A nanobody against Holliday junction resolvase

A leucine in a surface loop was the most distinctive residue of this site on Holliday junction resolvase, an enzyme that cuts four-way DNA junctions. Its greasy side chain sat among polar neighbours, following a serine and a lysine and preceding an aspartate. The binder was a nanobody of 118 residues, numbered here sequentially along the chain.

Target sequence: MSQARKHRGYRSQKVVAEYLAANGFAYAESTGAGRQGTDITGTVGIDWEVKARAGFSPGATLKQLKDRGSKLDLKVAVLRLNGQGEASIGDWVALLSFEQLVALLREAGYGDK

Starting nanobody: QVQLVESGGGLVQAGGSLRLSCAASRSDVRIDAMGWYRQAPGKQRELVADIERDGKTNYADSVKGRFTIARDNAKNTAYLQMNSLKPEDTAVYYCNALMRDGGLSRLWGQGTQVTVSS

Predicted complex (target, then binder):
């Protein structure tokens, strides 16, 4: 892995943590690249994986998340696609299982009663 | 439609014990995992312990060796035995469960106060 790819990955985790900290997750912090478990701490109940490299597998990423940590945790990957800068974090892609998304939507008030 | 009913909290002196219970209001639904988070005043909510349907457990480092989680699948009830309690265990304890009833639903209890006096 090139030094530029490692730096981009590390920066991407930090940018996600900063965005979360500014948006209701006051204690969000990056754990640093290559550490075990969640990439972002301080967001209780959420297990994060941040991917900033070209060519990732959604299935493998979801499996990685499901195979670690607490089953009670919400499992979310944040994907910085090629060509996306740090300023465009609002357009970075969130990846989670479809059933988790539907559950969140119902908790947020979408759907029929 | 399904609620988590929590009980077992209260005031206890340091070194004492408490047992929390969390029961789903229906026993005819599948609960994939159950557990507790806790939140102390001025702090963020943190995972305490969880247990999967097959009995696999997970504990926060701060409670490992002192707390034991168990579940009764027939009653859809989880139990948290809290021994050797410390003042830093003082918090509201929230039961959480992942229910599978055609789809996935996350259930939260209303919370149970645990206060450990020094």
């Amino acid at each position: 892995m090139s030094q530029a790819r490692k730096h981009r990955g590390y920066r991407s985790q930090k940018v996600v943590a900063e965005y979360l900290a500014a948006n209701g997750f006051a204690y969000a912090e990056s754990t640093g690249a290559g550490r075990q478990g969640t990439d972002i701490t301080g967001t209780v109940g959420i297990d994060w994986e941040v991917k900033a490299r070209a060519g990732f597998s959604p299935g493998a990423t979801l499996k990685q998340l499901k195979d670690r940590g607490s089953k009670l945790d919400l499992k979310v990957a944040v994907l910085r696609l090629n060509g996306q800068g740090e300023a465009s974090i609002g357009d970075w892609v969130a990846l989670l299982s479809f059933e988790q998304l539907v559950a969140l939507l119902r908790e947020a008030g979408y759907g029929d009663k | 439609q399904v609620q988590l009913v929590e009980s077992g909290g209260g005031l206890v002196q340091a070194g004492g014990s408490l047992r929390l219970s969390c029961a789903a209001s229906r026993s005819d639904v599948r609960i994939d995992a159950m557990g507790w988070y806790r939140q102390a005043p001025g702090k963020q909510r943190e995972l305490v312990a969880d247990i999967e349907r097959d009995g696999k457990t997970n504990y926060a480092d701060s409670v490992k060796g002192r707390f034991t989680i168990a579940r009764d699948n027939a009653k859809n009830t989880a139990y948290l035995q809290m021994n050797s309690l410390k003042p830093e265990d003082t918090a509201v304890y929230y039961c959480n469960a992942l229910m599978r009833d055609g789809g996935l639903s996350r259930l939260w209890g209303q919370g149970t106060q645990v206060t450990v006096s020094s």

All the structures and binding effects described here were computed, and none was measured.

In the starting model, that leucine, target L72, met binder residues Y37, D50, L98 and R106. The nanobody's framework lay against target Y27, G42, V44 and G45, its CDR2 loop faced S70 and K71, and its CDR3 loop reached a helix bearing E99 and Q100. Each variant made one replacement in the working design, meaning the best design up to that point, and was compared with it.

The R106W change in CDR3 seemed to help predicted binding. The binder's arginine had offered a hydrogen bond to the backbone of target L72. Tryptophan kept that bond and also laid its rings against target L74, Q100 and A103, while binder L98 shifted its contact from target L72 to K71. A broad ring system probably suited this largely nonpolar patch between strand and helix. The variant became the working design.

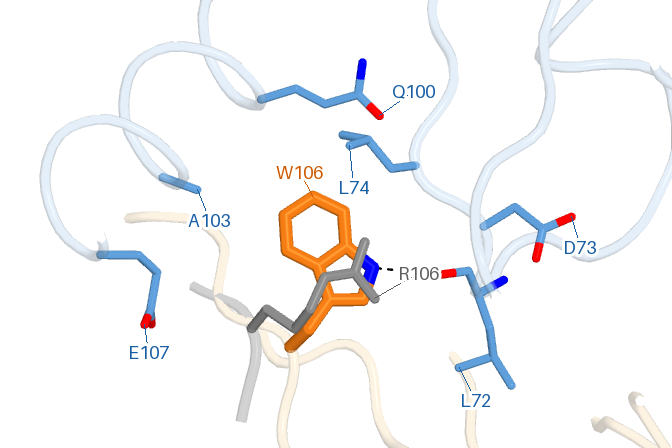
R106W is shown with the old side chain in gray, the new one in orange and target residues, including L72, L74, Q100 and A103, in blue. Only one of the repeated predictions is pictured each time, with dashes for its possible hydrogen bonds; the description keeps to bonds found in a majority of the models.

Under W106K, predicted binding was worse. Lysine still hydrogen-bonded to the target's L72 backbone but gave up the contacts with L74, Q100 and A103. This suggested that the tryptophan's advantage lay in the surface it covered, and W106 stayed.

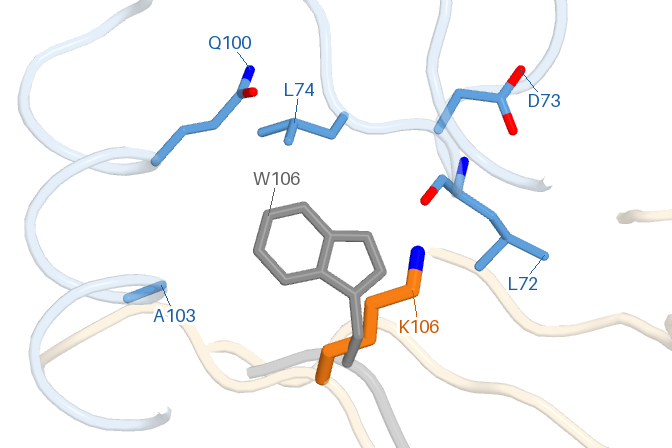
W106K is shown with target L72, L74, Q100 and A103.

With N96I, in CDR3, modelled binding rose. Asparagine and isoleucine both only grazed target L72, so the contacts did not explain the gain, although a nonpolar side chain may have been a more comfortable neighbour for leucine. I96 joined W106 in the working design.

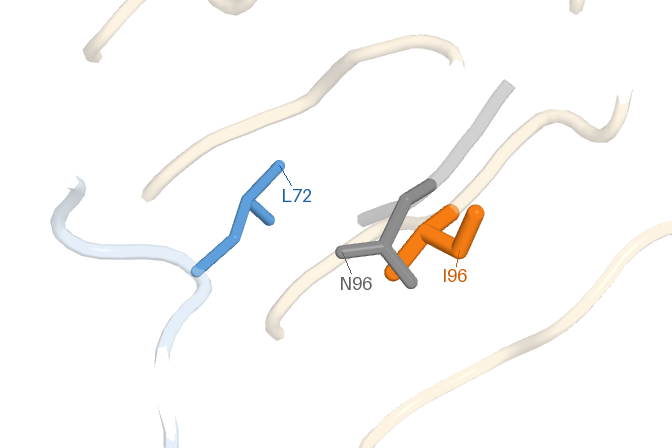
N96I is shown beside target L72.

The D50Y change in CDR2 appeared to hurt in the prediction. The binder's aspartate had hydrogen-bonded to target S70 while resting against L72. Tyrosine touched both residues but made no such bond, and its extra bulk apparently could not compensate. It was set aside.

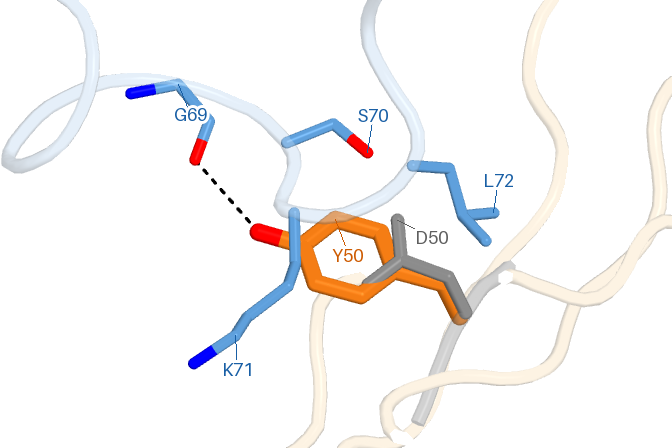
D50Y is shown with the target loop from G69 to L72.

Under D50S, computed binding was essentially unaffected. Serine preserved both the hydrogen bond to target S70 and the contact with L72, and nearby binder N58 gained a hydrogen bond to the backbone of target G69. A small polar group thus seemed sufficient in this setting, even without a charge. With no clear gain, the working design kept D50.

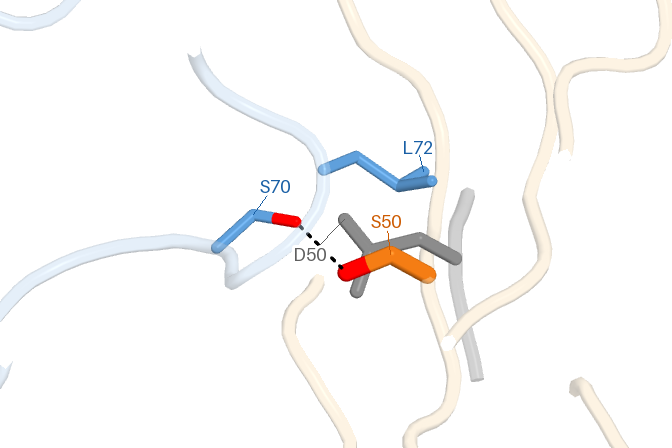
D50S is shown with target S70 and L72.

When W106N was tried, modelled binding dropped sharply. The short asparagine lost the bond to the target's L72 backbone along with the contacts to L74, Q100 and A103, and merely brushed E107. Binder A33 also lost touch with target L72. Arginine and lysine had at least reached the backbone, which may explain why asparagine was so costly. Tryptophan remained.

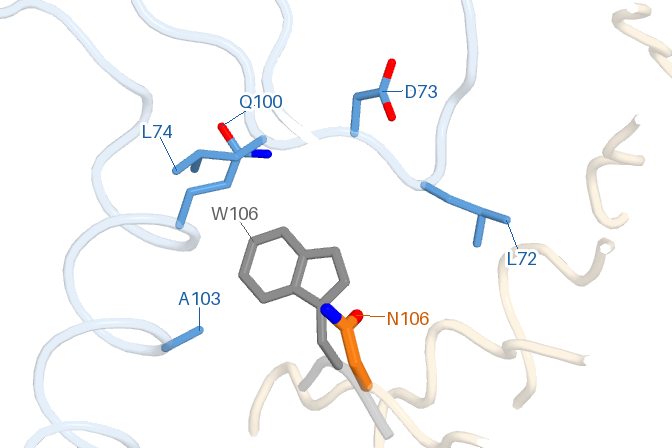
W106N is shown with target L72, L74, Q100 and A103.

The R100N change in CDR3 seemed to do little to predicted binding. The binder's arginine had formed a salt bridge with target E99, which asparagine hardly reached. Salt bridges exposed to water often contribute little, because both partners are well solvated when apart, and that may have applied here. R100 was retained.

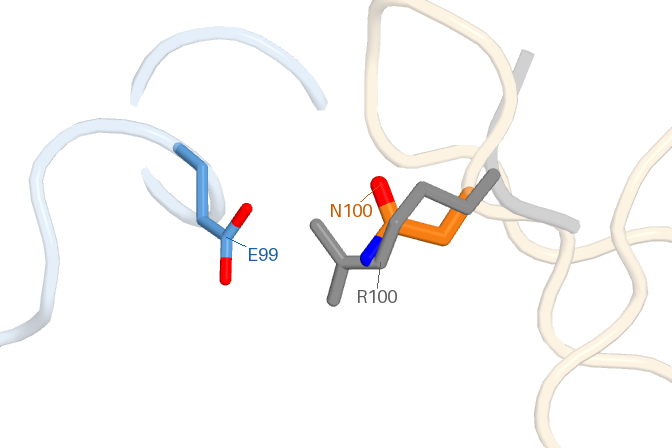
R100N is shown beside target E99.

Under L104N, also in CDR3, predicted binding was far worse. The binder's leucine had rested against E99 and Q100 on the target helix. With asparagine the complex could not be modelled reliably, so there were no new contacts to interpret. Glutamate and glutamine have nonpolar stems beneath their polar tips, and leucine may have been covering these. L104 stayed.

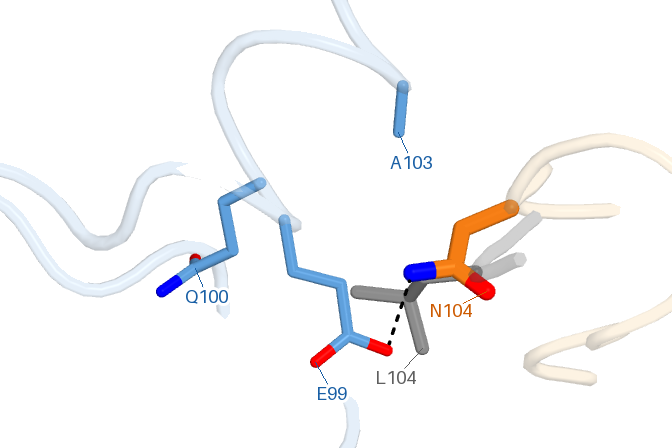
L104N is shown with target E99, Q100 and A103.

With D50I, binding fell in the model. Isoleucine stayed against target L72, but its hydrocarbon side chain could not hydrogen-bond to S70. As with tyrosine, the loss of that bond was the likely cost, and the replacement was discarded.

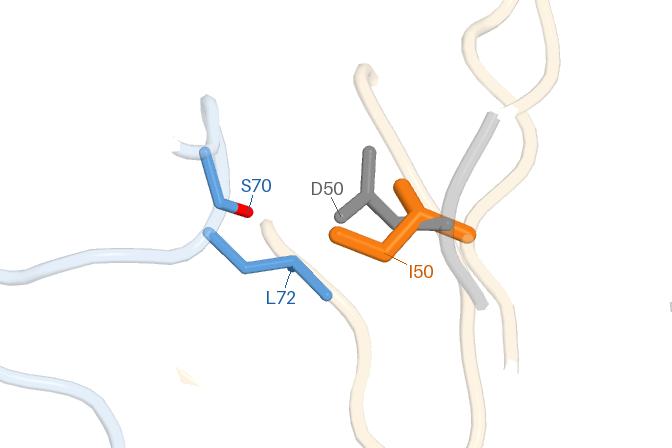
D50I is shown with target S70 and L72.

The I96R change appeared to make little difference to computed binding. Where isoleucine had skimmed target L72, arginine made fuller contact. Since such different residues performed alike, and both have more hydrocarbon than asparagine, the position may have valued some nonpolar bulk over any particular shape. The working design kept I96.

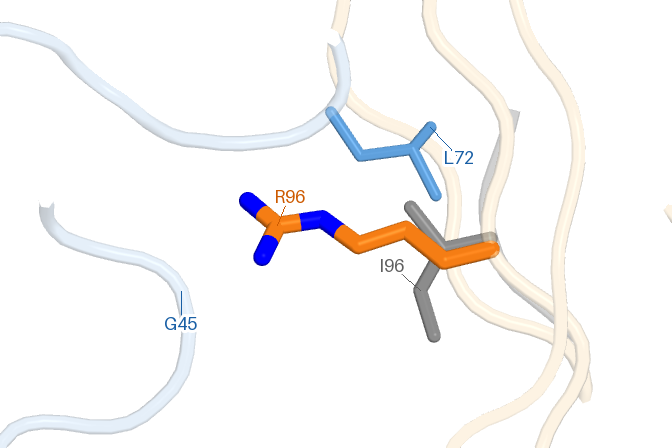
I96R is shown with target G45 and L72.

Under L98G, in CDR3, predicted binding was much weaker. The binder's leucine had lain against target K71, and the glycine variant gave no trustworthy binding geometry. Removing the side chain could have left a gap or loosened the CDR3 loop, though neither could be confirmed. It was not kept.

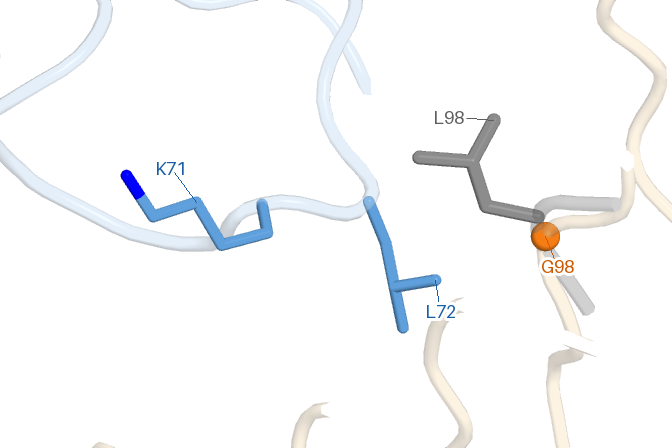
L98G is shown with target K71 and L72.

When G35L was tried in CDR1, modelled binding dropped steeply. The binder's glycine had sat just within reach of target L72, and with leucine the placement of the nanobody became uncertain. Glycine has no side chain, so its role may have been to leave room. G35 stayed.

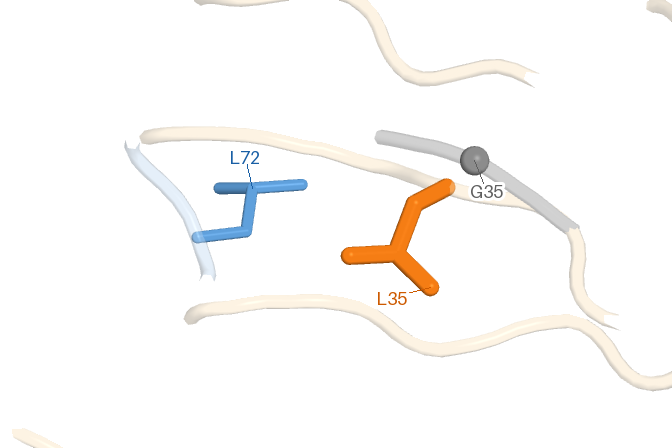
G35L is shown beside target L72.

The L98F change seemed to hurt predicted binding badly. In place of the leucine's contact with target K71, phenylalanine yielded no dependable model of the complex. With both a smaller and a larger residue faring poorly, the position appeared to need something close to leucine's size and shape, and L98 remained.

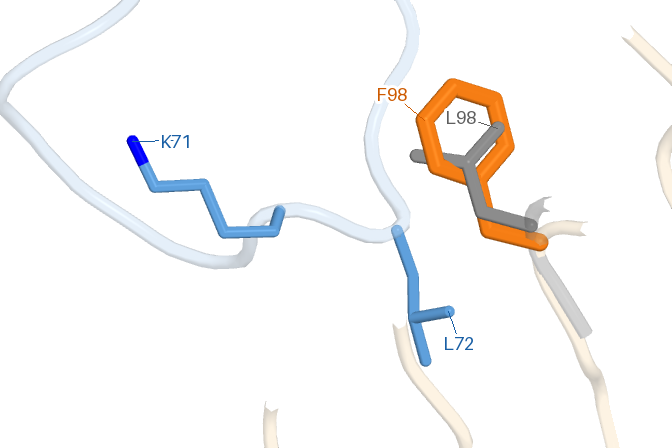
L98F is shown with target K71 and L72.

Under L104K, computed binding was worse. Lysine kept contact with target E99, added a salt bridge to it and made a backbone hydrogen bond to the target's R106, but it lost the leucine's contact with Q100. The attractive charge pairing apparently did not repay the loss of a compact nonpolar side chain, so leucine was kept.

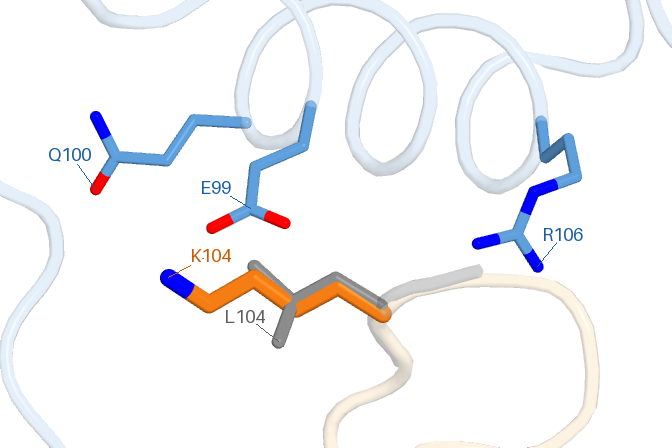
L104K is shown with target E99, Q100 and R106.

With N58R, in CDR2, modelled binding rose greatly. Asparagine had made only glancing contact with target S70, whereas the longer arginine lay along S70 and formed a salt bridge with D73. Binder E52 and K56 also gained hydrogen bonds to the target backbone at K71 and G69, respectively, and binder Y37 closed against L72, although L98 left K71. Pairing with D73 plausibly helped seat CDR2 along the whole loop. The working design now carried R58, I96 and W106.

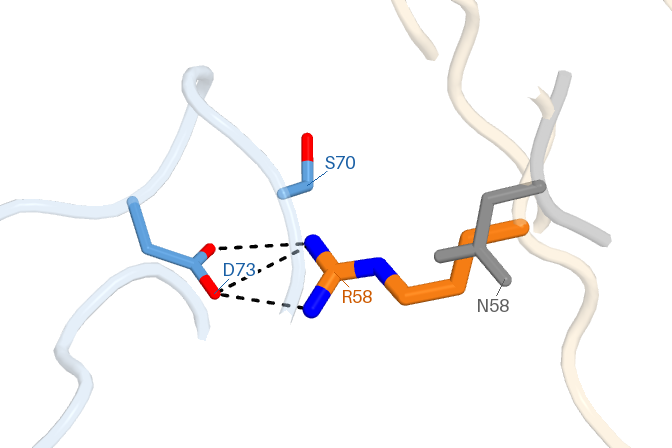
N58R is shown with target S70 and D73.

The M34F change in CDR1 seemed to leave predicted binding about where it was. Both side chains were at the very fringe of contact with target L72, and binder A33 lost its contact with target K71 at no evident cost. This position usually points into a nanobody's core, which could explain the indifference. M34 was retained.

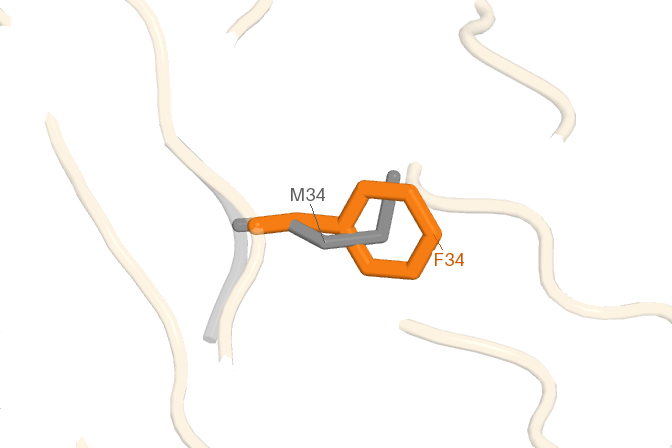
M34F is shown with no target residue close enough to be drawn.

Under L104R, predicted binding was far worse. Arginine kept the leucine's contacts with target E99 and Q100, and the backbone hydrogen bond to target R106 that leucine by now also made. It added contact with A103, a salt bridge to E99 and a hydrogen bond to Q100, while binder L98 replaced A33 against target K71. These richer contacts did not explain the outcome. All three polar replacements had fared worse than leucine, perhaps because stripping water from a polar group here cost more than its bonds returned. L104 stayed.

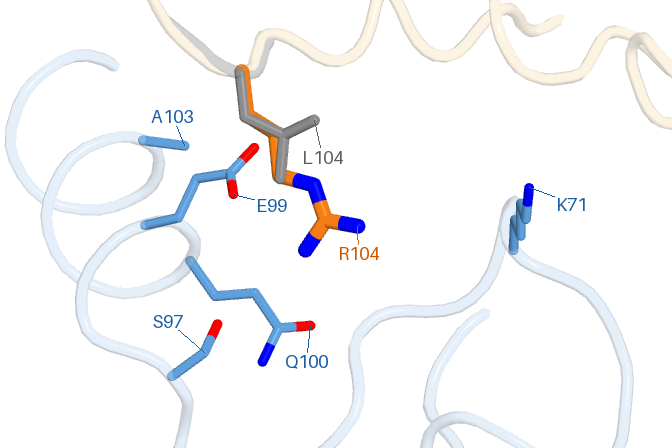
L104R is shown with target residues including E99, Q100 and A103.

When G35M was tried, binding fell heavily in the model. Methionine pressed against target L72, which glycine had only skirted, and binder L98 gained contact with it too. However, binder Y37 and D50 lost L72, and A33 lost target K71. As suspected with leucine, a side chain here seemed to crowd the space that L72 needed. Glycine was kept.

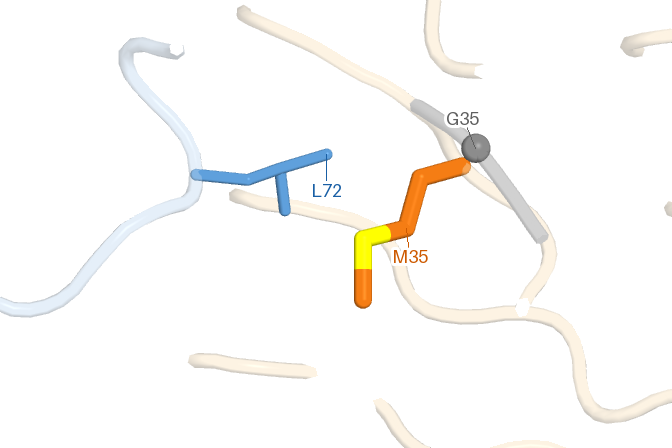
G35M is shown beside target L72.

The D50S change, now made alongside R58, appeared to hurt predicted binding. Serine removed a negative charge close to target D73 and still touched L72, but this time it made no hydrogen bond to S70. Binder R58 gained contact with target G69, while A33 lost K71, Y37 lost L72 and E52 lost its bond to the K71 backbone. A replacement tolerated earlier was therefore costly in new surroundings. Across position 50, every variant lacking the S70 bond had declined, which pointed to that bond as the important feature. D50 remained.

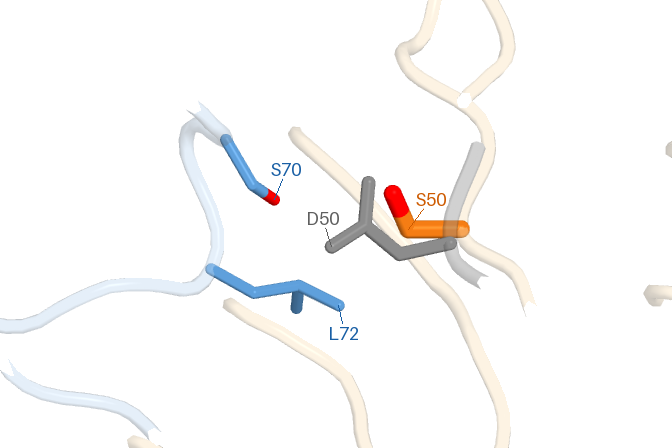
D50S is shown with target S70 and L72.

The best design overall combined R106W, N96I and N58R. It was predicted to bind far better than the starting nanobody, and its interface was modelled with confidence.

Final nanobody: QVQLVESGGGLVQAGGSLRLSCAASRSDVRIDAMGWYRQAPGKQRELVADIERDGKTRYADSVKGRFTIARDNAKNTAYLQMNSLKPEDTAVYYCIALMRDGGLSWLWGQGTQVTVSS

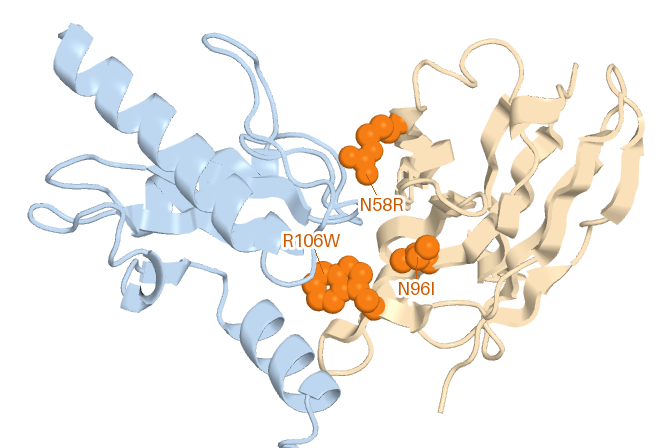
The whole final complex is shown with the target in pale blue, the binder in pale orange and the side chains that differ from the start as orange spheres.

Taken together, the predictions favored a binder that surrounded target L72 and gripped the loop on either side of it. In the final model, binder A33, Y37, D50 and I96 lay against that leucine, with G35 apparently leaving it room. The preferred residues along the loop were a small polar one at binder position 50 that could hydrogen-bond to target S70, most dependably aspartate, and an arginine at 58 reaching target D73. Toward the helix, the models favored tryptophan at binder 106, bonding to the L72 backbone while covering target L74, Q100 and A103, and leucine at 104 against target E99 and Q100. Leucine was also preferred at binder 98, even though it made no direct contact in the final model.

The predictions were more forgiving at binder positions 34 and 100, and accepted either isoleucine or arginine at 96. They argued against bulk at 35, a much smaller or larger residue at 98, losing the aromatic surface at 106, giving up the hydrogen bond at 50, and placing a polar or charged side chain at 104, even one that paired neatly with target E99.